The target is a bacterial DUF4286 family protein.

Target sequence: MSSQTVIWTVGINCQTEDEDKFNAWYDDVHVPMLLQGNFVKKVTRFKLAEETYHVGTVTQACPTYLTIYEFDNQARFEAWMNSPARIEAGEDKTKTWGDKVYDVQWATRYNLTNTWNG

Starting antibody Fv, numbered sequentially along each chain: VH: EVQLVESGGGLVQPGRSLRLSCTASGFNLGLHFIDWVRQAPGKGLEWVAEIRNRFGKYHTEYAESVKGRFTISRDDSKSIVYLQMNSLRTEDTALYYCTRLKLTYDSFGNEQMKFVWGKGTTVTVSS VL: DIQMTQSPSSVSASVGDRVTITCRASQSIGSALNWYQQKPGKAPKLLIYKASNLVSGVPSRFSGSGSGTDFTLTISSLQPEDFASYFCQQEFSTRWTFGGGTKVEME

Folding the sequences together gives this model.
């Protein structure tokens, strides 16, 4: 269990009027701060292109941005969650943007089960 | 332990200058915003200035009452933030604090917001 | 800048009293309002942030409510250590502004 790759996925919507400035800050400031301390193996950001499938009743739209944080195992994730790096990144975000920079739609952790290479 | 210590206050005549220092210990100052807040005798609190961290490219903001007269700056290698106060007026008489945001988590994992304050340094502007 | 109007400026009260302090913003600030306690010769102590979130370690007799322009700090049963000055502060703008303060005094 603790030896398996873990991802933490964060879906967010930008709330600021200047989305380009928000994305530049996220890429150039926020992620670099989160990477300090060498807890996170890889970070990847995605922008929603389109929703292609809906199953049942859809009550919430998919968030515009998805960030995926990869960790070598659960112990690394848990260490990161309370690390100085994560706390300091949160402090920077709060001072830079306050409450209204983005809205977190979800934050979930998944364990790797299998990998296939095409 | 996370600490901020203000210094450089004193008695000065109107029109003169004074430089305050905010010395940080127990954390990496370069990663933090610092604000100056002042309190005139018997009065409420007044925000004075803010300087962003190195990732915010040291951007500064000033209260309208001090804009053009005060300059906030930092030397992260020395762990000091400065407030240069020029063209001082009697209404600048106050106890000056520096402060920074500190986040912690409670036993339920919820984010808790606090501020670290110094003890303040007194500036008196009078003839 | 966003002006914060705080009332009353002072309250005379006894131990056990309910004390209510109000703060009004000159424009909507959502929930971006903090409440501080300050005793003579001491730095301000944050009690409540984002209008209603109680700081860890602050007694549950303190509560905050409101959003938009009107905010309230309530002390449900005043204790001897609660005689102090109280200030609201908006954090909607990076250019913080504070209310004028409320001095809570022993009757």
């Amino acid at each position: 269990m603790s030896s398996q790759t873990v991802i933490w996925t964060v879906g967010i919507n930008c709330q600021t009027e200047d989305e380009d400035k928000f994305n530049a800050w996220y890429d150039d400031v926020h992620v670099p701060m989160l990477l300090q301390g060498n807890f996170v193996k890889k970070v990847t950001r995605f922008k929603l292109a389109e929703e292609t499938y809906h199953v049942g009743t859809v009550t919430q739209a998919c968030p515009t941005y998805l960030t995926i944080y990869e960790f070598d195992n659960q112990a690394r994730f848990e260490a990161w969650m309370n690390s100085p790096a994560r706390i300091e990144a949160g402090e920077d975000k709060t001072k830079t943007w306050g409450d209204k920079v983005y809205d977190v739609q979800w934050a979930t952790r998944y364990n790797l089960t299998n990998t296939w290479n095409g | 332990e996370v600490q901020l210590v203000e210094s450089g206050g004193g008695l000065v005549q109107p029109g003169r200058s004074l430089r305050l220092s905010c010395t940080a210990s127990g954390f990496n100052l370069g990663l933090h915003f610092i604000d100056w807040v002042r309190q005139a005798p018997g009065k409420g609190l007044e925000w004075v200035a803010e300087i962003r961290n190195r990732f915010g490219k040291y951007h500064t903001e000033y209260a309208e009452s001090v804009k053009g007269r005060f300059t906030i700056s930092r030397d992260d290698s020395k762990s000091i933030v400065y407030l240069q106060m020029n063209s001082l007026r009697t209404e600048d008489t106050a106890l000056y604090y520096c402060t920074r945001l500190k986040l912690t988590y409670d036993s339920f994992g919820n984010e808790q917001m606090k501020f670290v304050w110094g003890k303040g340094t007194t500036v008196t502007v009078s003839s | 800048d966003i002006q914060m109007t705080q009332s009353p400026s002072s309250v005379s009260a006894s131990v056990g009293d309910r004390v209510t302090i109000t703060c009004r913003a000159s424009q909507s600030i959502g929930s971006a309002l903090n409440w501080y306690q300050q005793k003579p010769g001491k730095a301000p102590k944050l009690l409540i942030y984002k209008a209603s979130n109680l700081v860890s370690g602050v007694p549950s007799r303190f509560s905050g409510s409101g959003s938009g322009t009107d905010f309230t700090l309530t002390i449900s049963s005043l204790q001897p250590e609660d005689f102090a000055s109280y200030f609201c502060q908006q954090e909607f703008s990076t250019r913080w502004t504070f209310g004028g303060g409320t001095k809570v005094e022993m009757e």

All structures and binding outcomes here are computed predictions, not laboratory measurements.

## Trial 1

With the starting design as the reference, what follows from changing heavy-chain leucine 103 to arginine and light-chain phenylalanine 92 to glutamate?

The modelled interface deteriorates sharply, and both changes are dropped. Heavy-chain Leu103, in CDR-H3, lies against target Gly90 and Glu91 and forms a backbone hydrogen bond with the latter. Light-chain Phe92, in CDR-L3, rests on target Lys100. The variant has no reliable placement, perhaps because charged groups replace nonpolar packing, though neither change can be singled out.

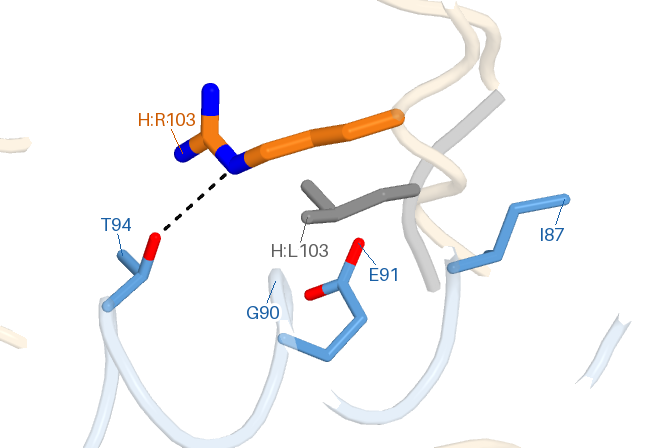
Heavy-chain leucine 103 (gray) to arginine (orange), with target Ile87, Gly90, Glu91 and Thr94 in blue. Each close-up shows one of several predicted models, with close polar atoms joined by dashes; only those that persist from model to model count as bonds in the text.

## Trial 2

What about heavy-chain leucine 31 to aspartate with light-chain tryptophan 96 to phenylalanine?

The deterioration is again large, so the reference stays. Heavy-chain Leu31, in CDR-H1, packs against target Glu88, while light-chain Trp96, in CDR-L3, only grazes target Lys95. Aspartate might repel Glu88, but the variant's pose is uncertain and the smaller ring could also matter.

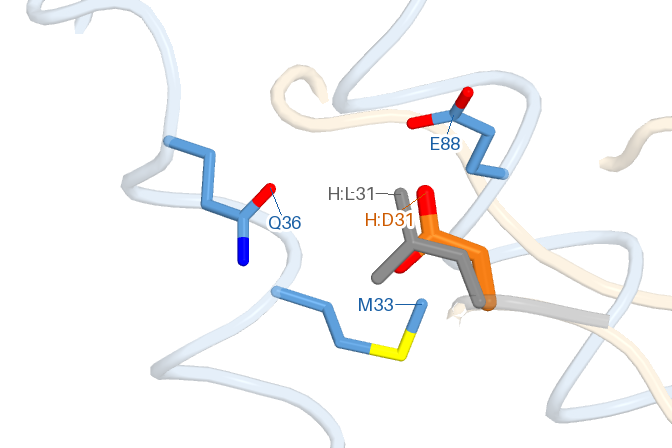
Heavy-chain leucine 31 to aspartate, overlaid on the reference pose beside target Met33, Gln36 and Glu88.

## Trial 3

How do heavy-chain phenylalanine 33 to histidine and heavy-chain lysine 102 to aspartate fare together?

They make the modelled interface much worse and are discarded. Phe33, in CDR-H1, sits against target Lys95 and Thr96, and Lys102, in CDR-H3, brushes target Glu91. Histidine may pack less well, or aspartate may repel Glu91. No dependable pose emerges to distinguish these possibilities.

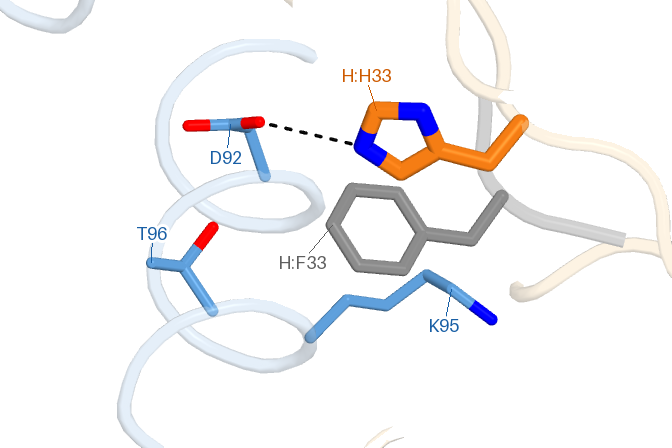
Heavy-chain phenylalanine 33 to histidine, near target Asp92, Lys95 and Thr96.

## Trial 4

What does heavy-chain phenylalanine 33 to glutamine do alone?

The modelled interface deteriorates severely, and phenylalanine stays. This single change leaves the antibody without a convincing placement. The ring probably offers target Lys95 and Thr96 a broad nonpolar face that a flexible amide cannot supply.

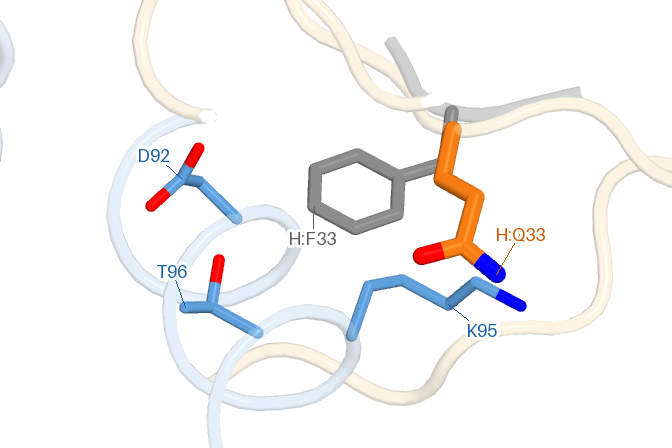
Heavy-chain phenylalanine 33 to glutamine, overlaid on the reference pose beside target Asp92, Lys95 and Thr96.

## Trial 5

What happens on changing heavy-chain lysine 102 to leucine?

The modelled interface holds about level, and the change is not kept. Either side chain only skims target Glu91, so the positive charge appears dispensable. Heavy-chain Phe55 picks up contact with target Pro32, without evident benefit.

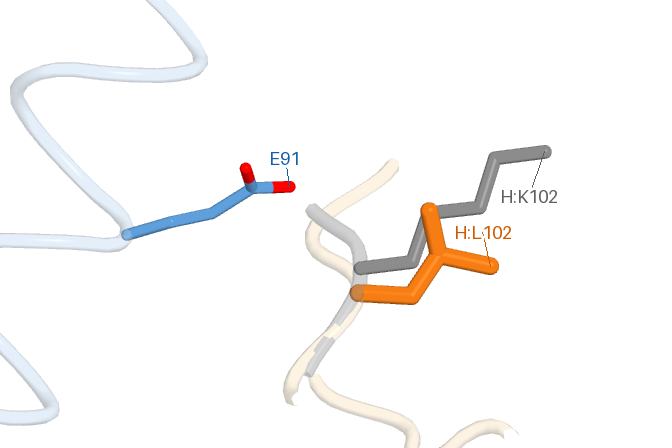
Heavy-chain lysine 102 to leucine, near target Glu91.

## Trial 6

What comes of pairing heavy-chain arginine 54 to isoleucine with light-chain glutamate 91 to methionine?

The modelled interface improves, and both changes enter the reference. In CDR-H2, heavy-chain Arg54 has marginal contact with target Gln36, whereas isoleucine makes no lasting contact. In CDR-L3, light-chain Glu91 has no consistent target partner, whereas methionine just reaches target Thr94 and Gly98. Shedding poorly paired charges may help, but these faint contacts do not explain the gain or show which change supplies it.

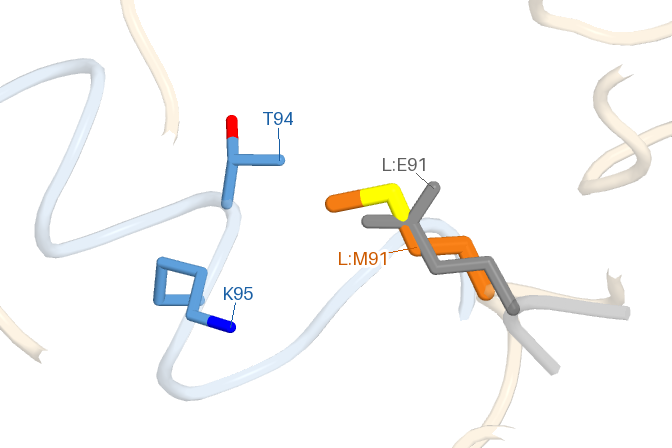
Light-chain glutamate 91 to methionine, near target Thr94 and Lys95.

## Trial 7

How does the design respond to heavy-chain leucine 31 to asparagine?

This change improves the modelled interface and is carried forward. Asparagine preserves leucine's packing against target Glu88 and adds hydrogen bonds to target Gln36 and Glu88. Heavy-chain His32 now also presses against Glu88 and hydrogen-bonds to it. Elsewhere, heavy-chain Phe55 gains contact with target Pro32, while heavy-chain Tyr105 loses its packing against target Arg86.

A neutral amide probably suits this polar patch because it can donate hydrogen bonds to a carboxylate. Neither leucine nor the charged aspartate of trial 2 has a side chain that does so.

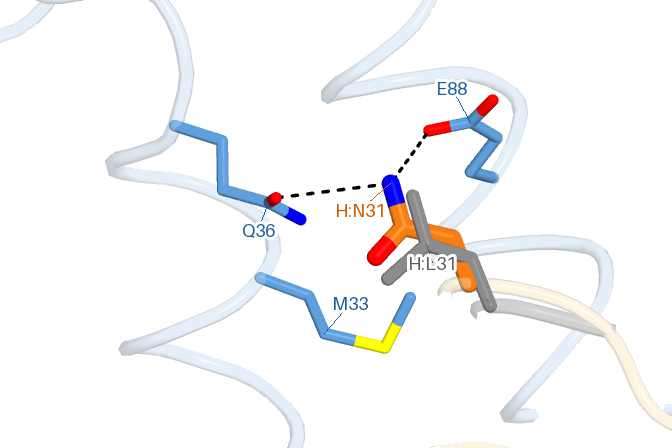
Heavy-chain leucine 31 to asparagine, near target Met33, Gln36 and Glu88.

## Trial 8

What is the effect of light-chain phenylalanine 92 to tyrosine?

The modelled interface is about as good as before, so the reference stands. Here Phe92 only brushes target Trp97 and Gly98, and tyrosine finds no steady partner, which suggests its hydroxyl has little to offer. Heavy-chain Phe33 loses contact with target Thr96 at no clear cost.

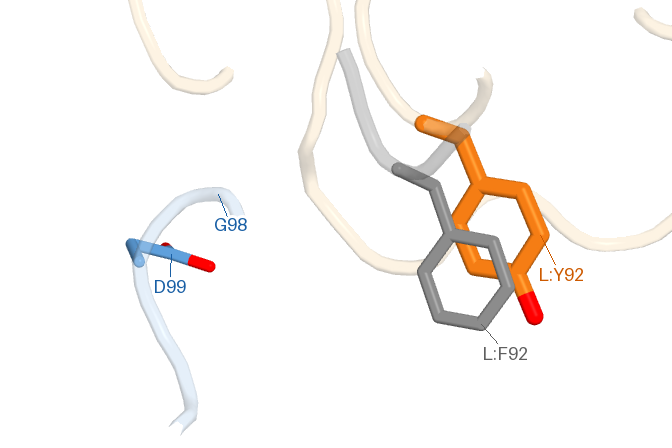
Light-chain phenylalanine 92 to tyrosine, near target Gly98 and Asp99.

## Trial 9

Where does heavy-chain leucine 103 to glutamine lead?

The modelled interface deteriorates steeply, and leucine is retained. Leu103 provides packing against target Gly90 and Glu91 and a backbone hydrogen bond to Glu91, whereas the variant cannot be placed reliably. Glycine leaves the helix surface exposed, and a nonpolar side chain plausibly covers it better than glutamine or the arginine of trial 1.

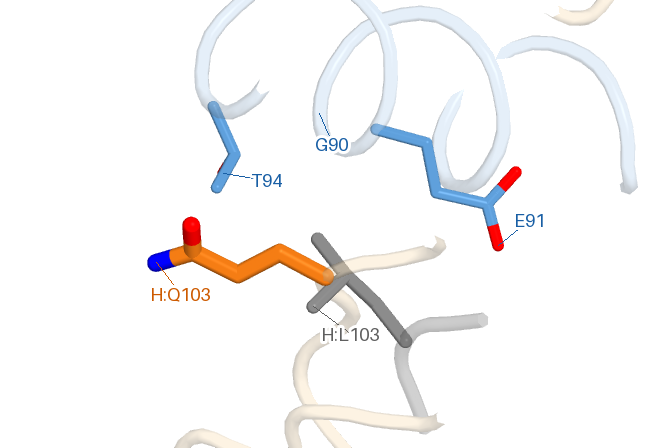
Heavy-chain leucine 103 to glutamine, overlaid on the reference pose beside target Gly90, Glu91 and Thr94.

## Trial 10

How does heavy-chain asparagine 53 to tyrosine turn out?

The modelled interface deteriorates greatly, and the change is rejected. Asn53, in CDR-H2, hydrogen-bonds to target Asp92, while tyrosine holds no stable target contact. Heavy-chain His32 loses its hydrogen bond to target Glu88, and heavy-chain Phe33 and Leu101 lose packing against target Thr96 and Lys95, respectively.

Heavy-chain Arg52 gains a salt bridge to target Asp92 and a hydrogen bond to target Thr96, and heavy-chain Asn31 meets target Met33, but these do not compensate. The bulky ring seems to disturb how the surrounding loops sit.

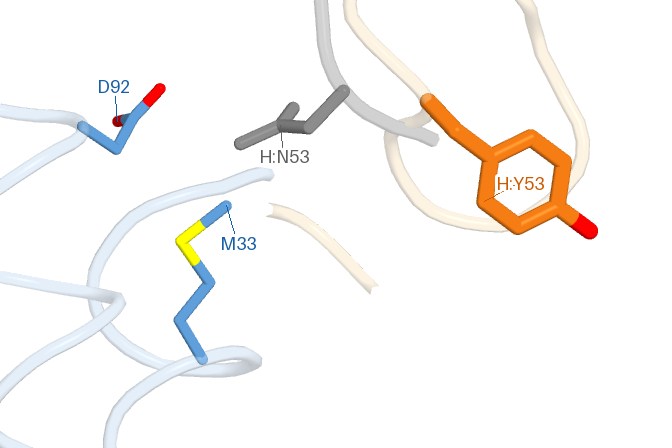
Heavy-chain asparagine 53 to tyrosine, near target Met33 and Asp92.

## Trial 11

What results from heavy-chain glycine 56 to histidine?

The modelled interface improves, making this variant the reference. Glycine at this CDR-H2 position has no persistent target contact. Histidine settles against target Val29 and Thr96 and hydrogen-bonds to target Asp92 and Thr96. Its compact, polar ring apparently fills unused space, outweighing the packing lost between heavy-chain Phe33 and target Asp92 and Thr96, and between heavy-chain Tyr105 and target Ile87.

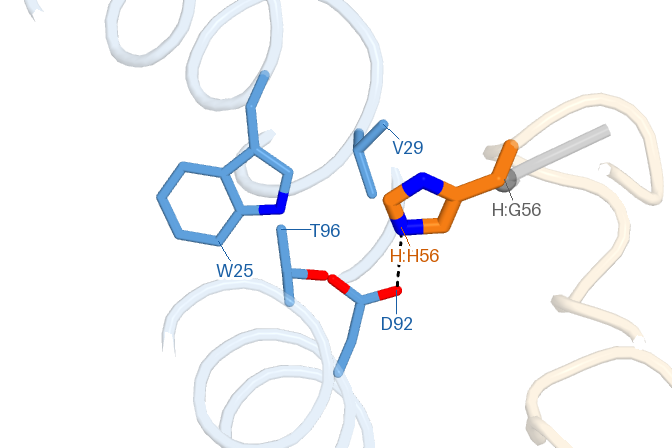
Heavy-chain glycine 56 to histidine, near target Trp25, Val29, Asp92 and Thr96.

## Trial 12

On this reference, what does light-chain phenylalanine 92 to tyrosine do?

It leaves the modelled interface essentially unchanged and is not adopted. Phenylalanine now makes glancing contact with target Lys100, and tyrosine engages nothing consistently. The position appears peripheral in this design.

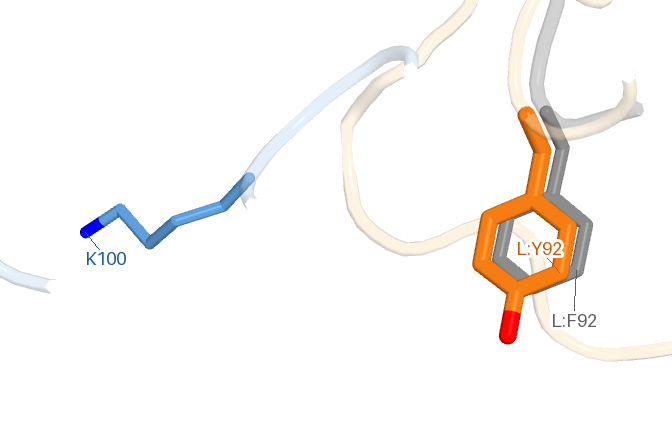
Light-chain phenylalanine 92 to tyrosine, near target Lys100.

## Trial 13

What follows from heavy-chain histidine 56 to tyrosine?

The modelled interface deteriorates, so histidine remains. Tyrosine keeps the hydrogen bonds to target Asp92 and Thr96 and adds one to target Trp25. It packs against target Trp25, Val29 and Asp92, but no longer Thr96, and light-chain Trp96 gains packing against target Lys95. These contacts do not explain the decline, although the larger ring may fit less comfortably.

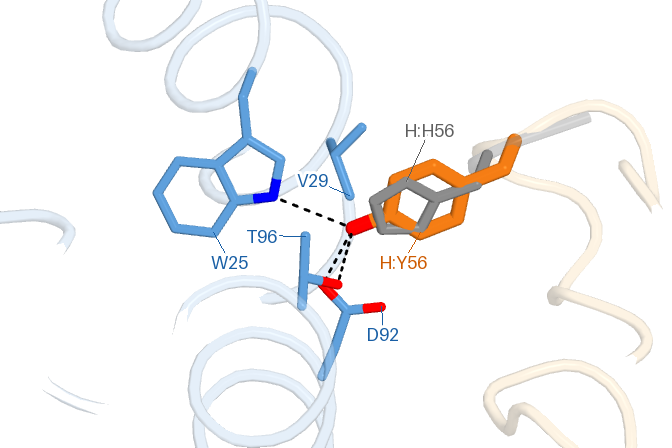
Heavy-chain histidine 56 to tyrosine, near target Trp25, Val29, Asp92 and Thr96.

## Trial 14

How do heavy-chain tyrosine 105 to asparagine and light-chain serine 31 to alanine fare together?

The modelled interface stays roughly even, and neither change is kept. Heavy-chain Tyr105, in CDR-H3, grazes target Arg86 and Ile87, contacts that asparagine does not sustain. Light-chain Ser31, in CDR-L1, has a backbone hydrogen bond with target Asp99, which alanine merely brushes. Both positions probably contribute little, though neither is tested alone.

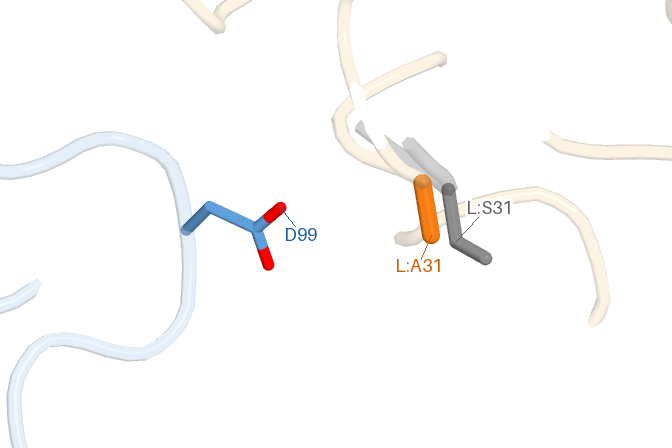
Light-chain serine 31 to alanine, near target Asp99.

## The resulting design

The best design overall is that of trial 11, whose modelled interface is confidently predicted and far better than the starting one. It carries heavy-chain leucine 31 to asparagine, arginine 54 to isoleucine and glycine 56 to histidine, plus light-chain glutamate 91 to methionine.

Final sequence: VH: EVQLVESGGGLVQPGRSLRLSCTASGFNLGNHFIDWVRQAPGKGLEWVAEIRNIFHKYHTEYAESVKGRFTISRDDSKSIVYLQMNSLRTEDTALYYCTRLKLTYDSFGNEQMKFVWGKGTTVTVSS VL: DIQMTQSPSSVSASVGDRVTITCRASQSIGSALNWYQQKPGKAPKLLIYKASNLVSGVPSRFSGSGSGTDFTLTISSLQPEDFASYFCQQMFSTRWTFGGGTKVEME

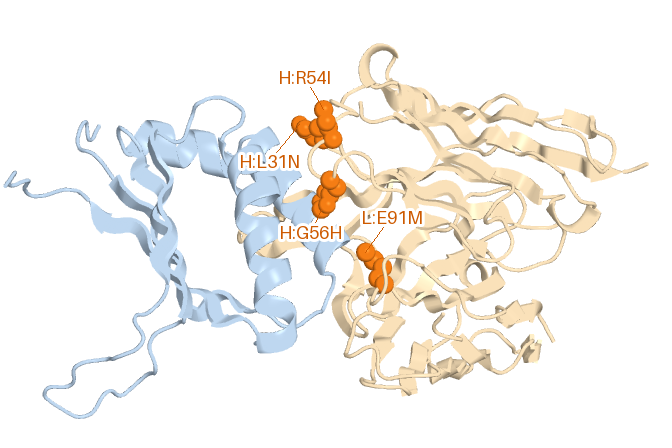
The whole final complex, with the target pale blue, the antibody pale orange and the side chains that differ from the start as orange spheres.

## What the target wants

The predictions favor a heavy chain that grips the target's helices with matched polar groups and nonpolar packing. Heavy-chain Asp35 and Glu50 form salt bridges with target Lys95, as heavy-chain Arg100 does with target Glu91, though no trial varies them. Compact hydrogen-bond donors suit the acidic surface: heavy-chain Asn31 and His32 at target Glu88, and heavy-chain Asn53 and His56 at target Asp92.

For packing, the predictions favor phenylalanine at heavy-chain 33 against target Lys95 and leucine at heavy-chain 103 over target Gly90 and Glu91. Heavy-chain Phe55 and Leu101, also never varied, extend that nonpolar contact. Heavy-chain Ile54 and light-chain Met91 are supported only as a pair.

The changes to avoid are polar replacements at heavy-chain 33 and 103, and tyrosine at heavy-chain 53 or 56. Added contacts alone do not guarantee better predicted binding.